Student: The target is a response regulator receiver protein from Anaeromyxobacter, possibly one domain of it: MQTAPPPPSVLLLAHPTPASEDLFADLARREDLCLLRVATAAAANRTIDEMPVALVVTCPEVPVAAVESVLSHLERARPGTPVLAVRPRQPPEPAGWGERGVAVLRLPLLAGVLSRSIDVVLGMKRLG

The starting design is an antibody Fv: VH: QITLKESGPTLVKPTQTLTLTCTFSGFSLTTTLIFLSWIRQPPGKALEWLASIWWNDNKVYNPSLKSRLTVTKDTSKNQVVLTMTNMDPVDTATYYCARGRFLAFDYWGQGTLVTVSS VL: DIQMTQSPSSLSTSVGDRVTITCRASQDINSFLAWYQQKPGKAPKLLIYDADQLQSGVASRFSGSGSGTDFTFTISSLQPEDVATYFCQQYLYMRPTFGQGTKLEIK

How does it sit?

Tutor: Every structure and binding verdict here is computed, not measured. H: and L: mark the heavy and light chains, each numbered sequentially; target residues have no prefix. H:L33 and H:F102 cover a nonpolar patch around A103 and V121, with H:W54 and H:W55 alongside. The light chain meets L110, V113 and R116, and its aspartates pair with R89 and R106.

Student: What does H:L103I do? That CDR-H3 leucine has no lasting target contact.

Tutor: Predicted binding is essentially unchanged, so the start remains the working design. Isoleucine also stays clear of the target, which probably explains it, although L:D50 loses its salt bridge to R89.

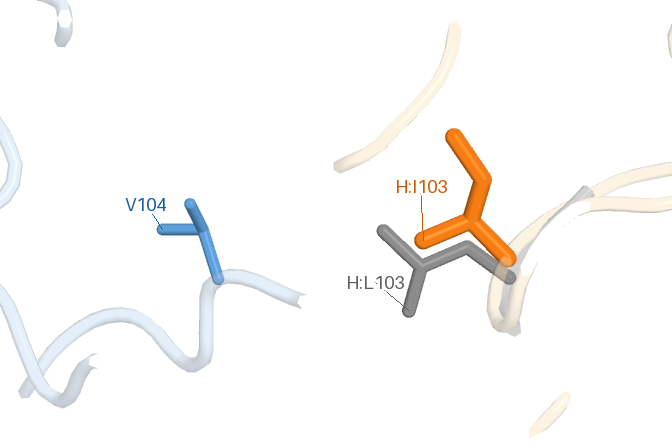
H:L103I near V104, with the old side chain gray, the new one orange and target residues blue. Dashes in these pictures mark polar contacts in a single prediction; a bond that most other predictions lack is treated as absent in the text.

Student: And L:Y93G, removing the CDR-L3 ring that rests against R116?

Tutor: The mutant ranks far worse, and the model cannot place it reliably. Lost contact or a looser loop may be responsible in this sequence context.

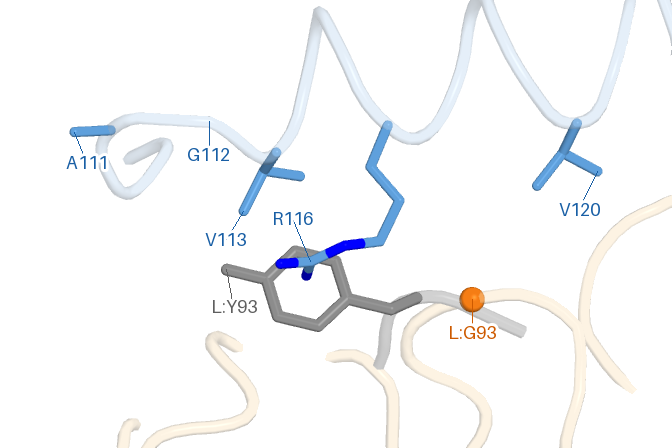
L:Y93G with V113, R116 and V120.

Student: What about H:T32N/H:R101N/L:F32G? The threonine and arginine hydrogen-bond to the backbones of G80 and G98 respectively, and the phenylalanine touches L105 and V113.

Tutor: Predicted affinity is far lower, with no dependable structure. Disturbing three loops together may remove too much support, but no single edit can be blamed.

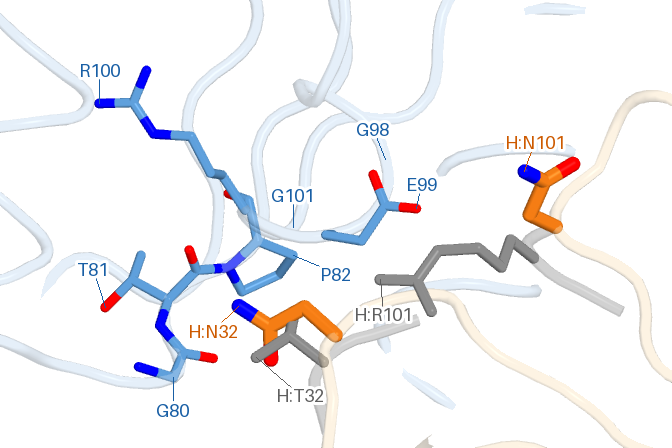
H:T32N and H:R101N with G80, P82, G98 and E99.

Student: H:L33T/L:D50P/L:Y93K? The leucine sits among P82, A103 and V121, the aspartate pairs with R89 and R106, and the tyrosine meets R116.

Tutor: This is predicted to bind far worse, and its placement is uncertain. Plausibly it suffers from less nonpolar contact, lost salt bridges or a positive charge beside R116.

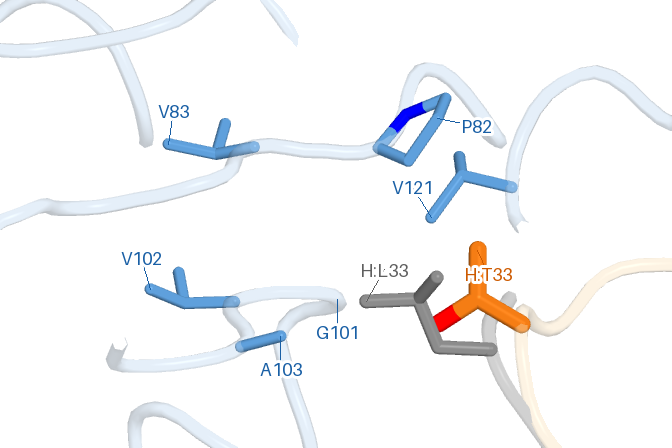
H:L33T laid onto the earlier pose, with P82, A103 and V121.

Student: How about H:W55Y/L:L92Y/L:Y93G? The tryptophan lies against P82 and V121, the leucine grazes L110 and V113, and the tyrosine contacts R116.

Tutor: Predicted binding is improved, and this becomes the working design. L:Y92 rests on L110 and hydrogen-bonds to R116 through its own backbone, while H:Y55 and L:G93 make only faint contact. Elsewhere, H:R99 gains a salt bridge to E99. Since L:Y93G alone is harmful, its companions apparently compensate, perhaps by giving the loop another hold on R116.

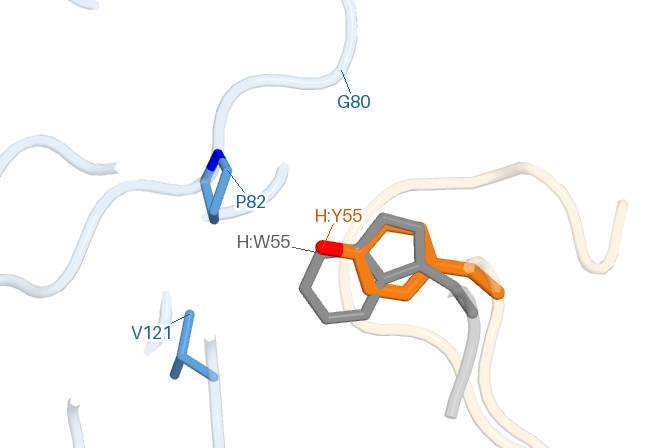
H:W55Y with G80, P82 and V121.

Student: And H:L33H/H:W54L/H:V60Q? Those residues touch the A103 patch, V120 and, faintly, G128.

Tutor: By the model, it is far less likely to bind, and no trustworthy pose emerges. Polar histidine may suit the patch poorly, and leucine offers less surface than tryptophan, but the effects cannot be separated.

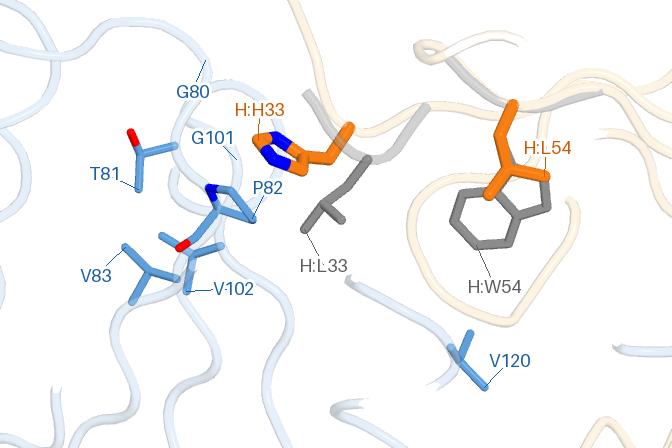
H:L33H and H:W54L laid onto the earlier pose, with P82, V102 and V120.

Student: What of L:N30L? This CDR-L1 asparagine hydrogen-bonds to the backbones of P108 and L110.

Tutor: It ranks better and is carried forward. Leucine lies against G112 and V113, and the pose shifts, bringing H:W54 onto M124 and H:N58 onto L127. Nonpolar contact with the helix, together with that shift, seems to outweigh the lost hydrogen bonds.

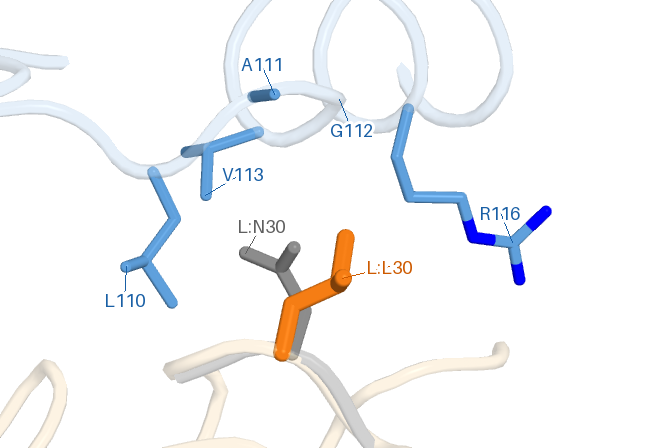
L:N30L with L110, G112 and V113, the old binder laid onto the new pose.

Student: H:N56S/L:F32N/L:G93L? The asparagine bonds to M124's backbone, the phenylalanine covers V113 and R116, and the glycine skims R116.

Tutor: Predicted binding is sharply reduced, leaving the arrangement unresolved. Both mutants that remove the L:F32 ring fare badly, suggesting it matters, though each carries other edits.

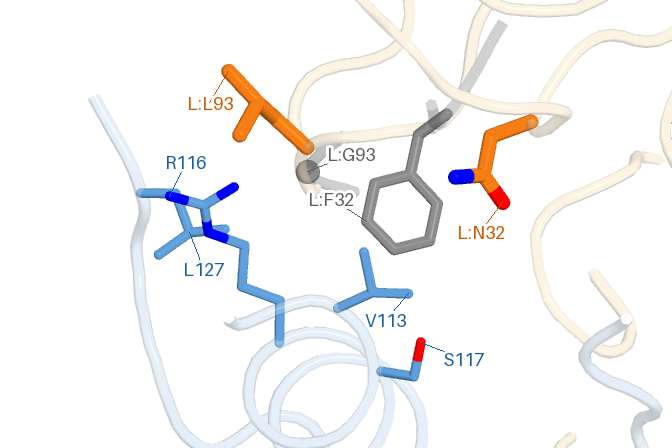
L:F32N and L:G93L with V113, R116 and L127.

Student: What happens with H:R101F? The arginine touches G98 and forms a salt bridge with E99.

Tutor: It ranks about the same and is not kept. Phenylalanine contacts G98, V102 and A103, so nonpolar contact probably just repays the lost charge pair.

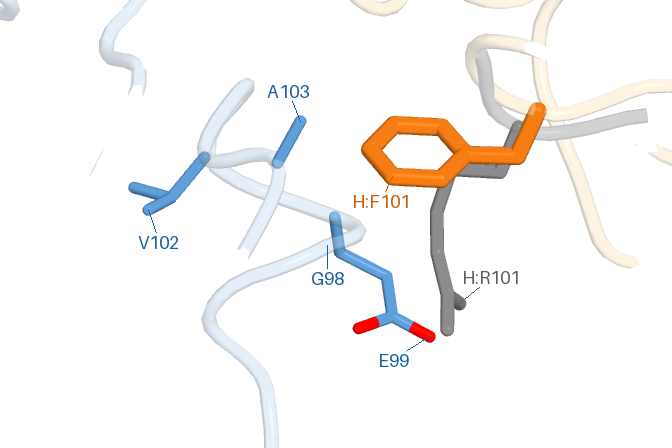
H:R101F with G98, E99, V102 and A103.

Student: And that edit within H:V60A/H:R101F/L:S31I? The valine now has no stable contact, and the serine brushes L110 and V113.

Tutor: Predicted affinity is higher, and all three enter the working design. L:I31 rests against V113, H:F101 meets G98 and A103, and H:A60 grazes L127. H:T32 also hydrogen-bonds to G80 again. Extra nonpolar cover on V113 is a plausible reason, although L:S31I is never tested alone.

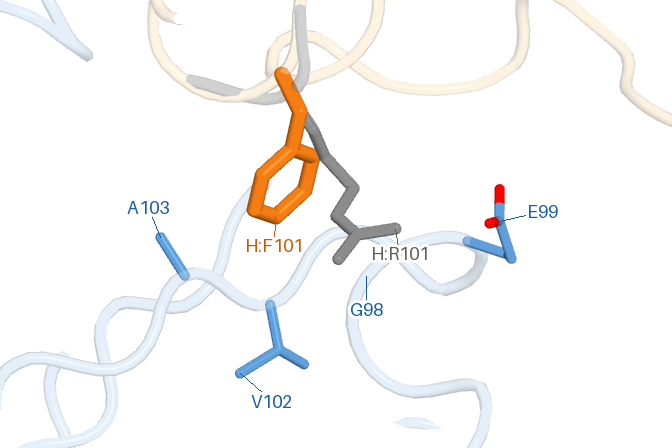
H:R101F beside G98, E99 and A103.

Student: H:A104V, at a CDR-H3 position without lasting contact?

Tutor: Predicted binding stays level, and alanine remains. Valine finds no steady partner either, so its added bulk presumably goes unused.

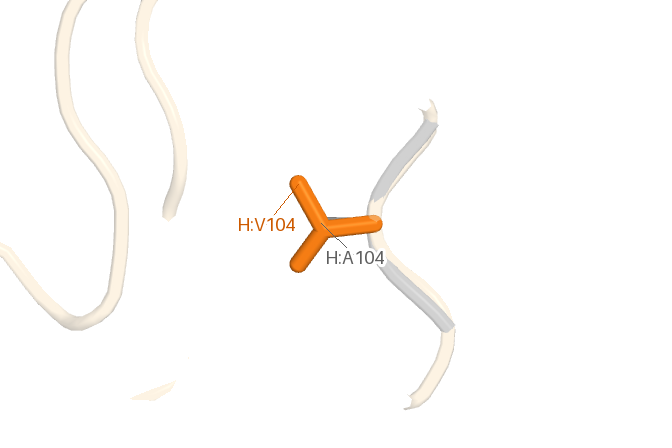
H:A104V, with no target residue close enough to draw.

Student: What about H:T31A/H:L33W/L:Y92Q? The threonine touches G101, the leucine covers the A103 patch, and the tyrosine now lies along R116.

Tutor: The mutant ranks far worse. H:W33 contacts G80, T81 and R100 but misses V102, A103 and V121, and H:T32 loses its bonds to G80. H:A31 only brushes G80, while L:Q92 keeps the R116 contacts. That points tentatively to tryptophan being too large for the patch.

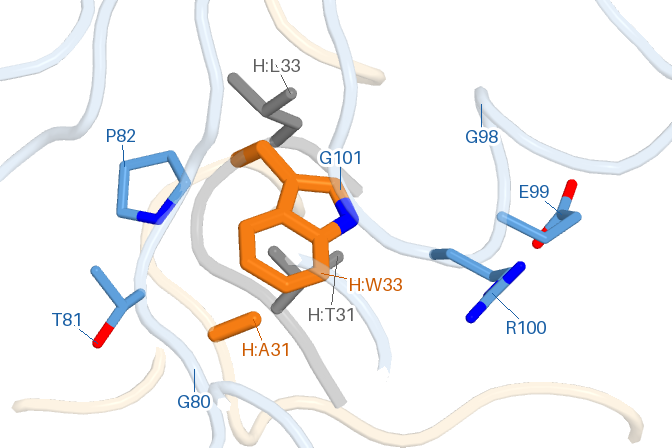
H:L33W and H:T31A with G80, P82, R100 and G101.

Student: H:I34V/H:W54F/H:Y55W? The isoleucine meets E99, the tryptophan M124 and L127, and the tyrosine G80.

Tutor: Predicted affinity is about the same, so none is kept. H:F54 retains both partners, H:W55 bonds to G80's backbone and reaches M124 and K125, and H:V34 loses touch with the target. Gains and losses may cancel.

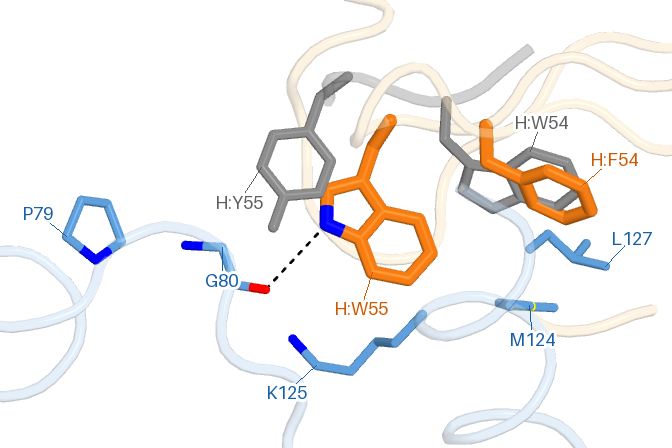
H:Y55W and H:W54F with G80, M124, K125 and L127.

Student: And L:L30Y, where leucine contacts G112, V113 and R116?

Tutor: It is predicted to bind worse. Tyrosine keeps G112 and V113 but not R116, and H:L103 loses a contact with M124. A branched aliphatic side chain may fit this helix better than a long, flat ring.

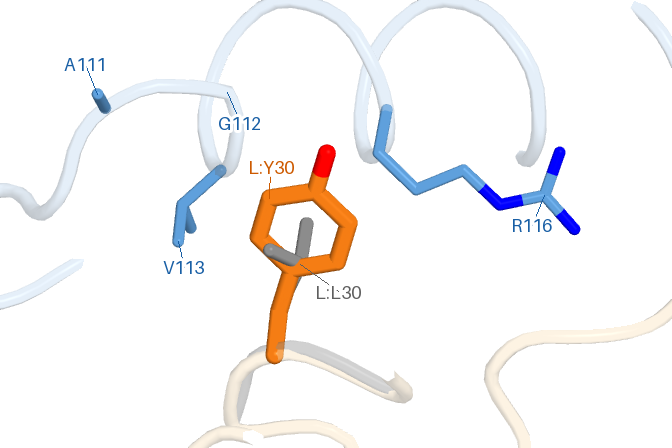
L:L30Y with G112, V113 and R116.

Student: How does H:L33G/L:D52R/L:Y92R fare? The old residues engage the A103 patch, R89 and R116 respectively.

Tutor: The model rates it much less likely to bind and settles on no reliable placement. Glycine would leave the patch uncovered, and each new arginine could repel a target arginine.

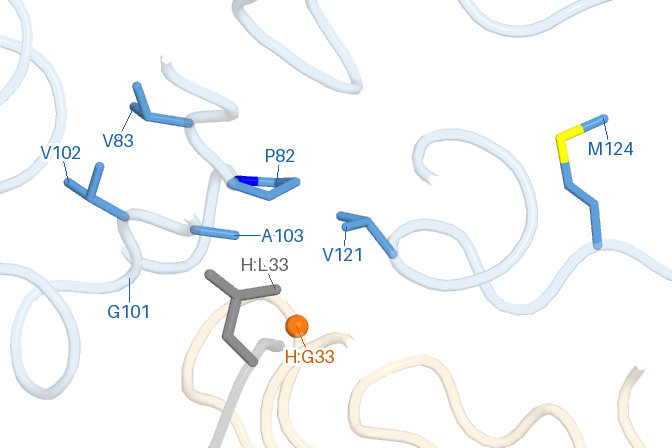
H:L33G with P82, A103 and V121.

Student: What does L:Y92A do alone, given the tyrosine's contact and backbone hydrogen bond with R116?

Tutor: Predicted binding is reduced. Alanine only skims R116, V120 and L127, the hydrogen bond disappears, and H:T32 loses its bonds to G80. A larger side chain may help hold the loop's backbone in position.

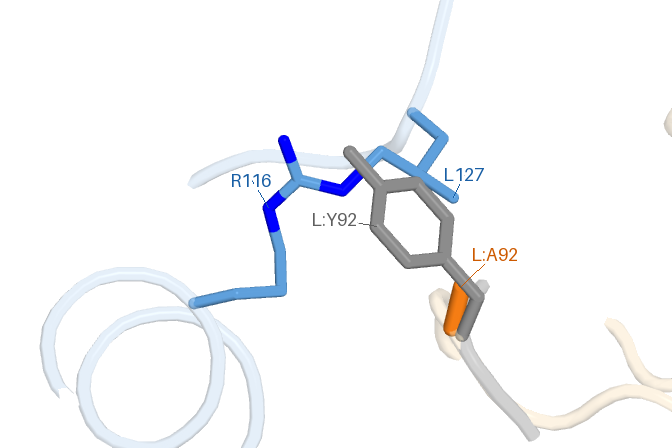
L:Y92A with R116 and L127.

Student: And H:T32K/L:Q53D/L:Y92W? The threonine bonds to G80 and touches P82, M124 and K125; the glutamine meets R106, and the tyrosine R116.

Tutor: It ranks far worse. L:W92 preserves the R116 contacts and L:D53 pairs with R89, but H:K32 merely grazes G80, V121 and L122, and nearby heavy-chain contacts vanish. The long, charged lysine is the likeliest cause, though it is not isolated.

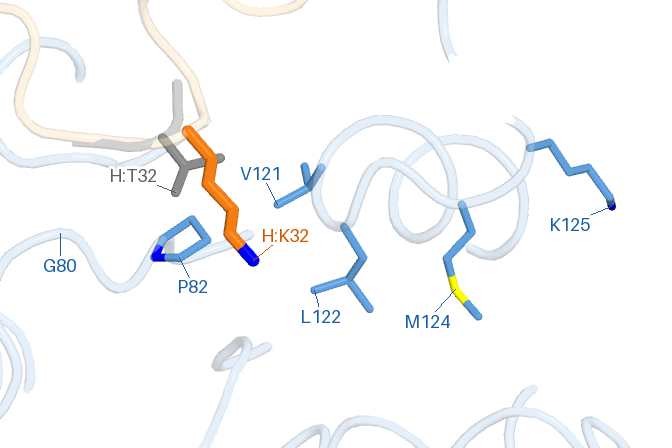
H:T32K with G80, P82, M124 and K125.

Student: Which design is best overall?

Tutor: The one carrying H:W55Y/H:V60A/H:R101F and L:N30L/L:S31I/L:L92Y/L:Y93G. It is predicted to bind far better than the start, with a confidently modelled interface: VH: QITLKESGPTLVKPTQTLTLTCTFSGFSLTTTLIFLSWIRQPPGKALEWLASIWYNDNKAYNPSLKSRLTVTKDTSKNQVVLTMTNMDPVDTATYYCARGFFLAFDYWGQGTLVTVSS VL: DIQMTQSPSSLSTSVGDRVTITCRASQDILIFLAWYQQKPGKAPKLLIYDADQLQSGVASRFSGSGSGTDFTFTISSLQPEDVATYFCQQYYGMRPTFGQGTKLEIK

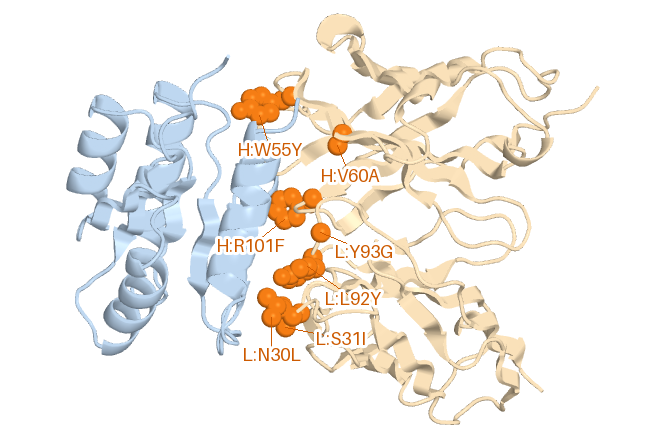
The final complex, target pale blue and binder pale orange, with side chains that differ from the start as orange spheres.

Student: So what does this target want from a binder?

Tutor: The predictions favor well-fitted nonpolar side chains on two surfaces. On the patch formed by P82, A103 and V121, they favor leucine at H:33, supported by H:F102, with the small H:T32 hydrogen-bonding to G80 at the edge. Along the helix bearing V113 and R116, they favor leucine at L:30 over asparagine or tyrosine, and tyrosine over alanine at L:92, with L:I31 and L:F32 adding cover. Around these, an aromatic ring at H:54 meets M124 and L127, while H:R99 and L:D52 supply opposite charges for E99 and R89.

They disfavor polar, tiny or oversized replacements for H:L33, lysine at H:32, loss of the L:F32 ring, and positive charges facing the target's arginines, though all of these warnings come from combined edits. Glycine at L:93 is best avoided on its own, since it fares well only alongside H:W55Y/L:L92Y.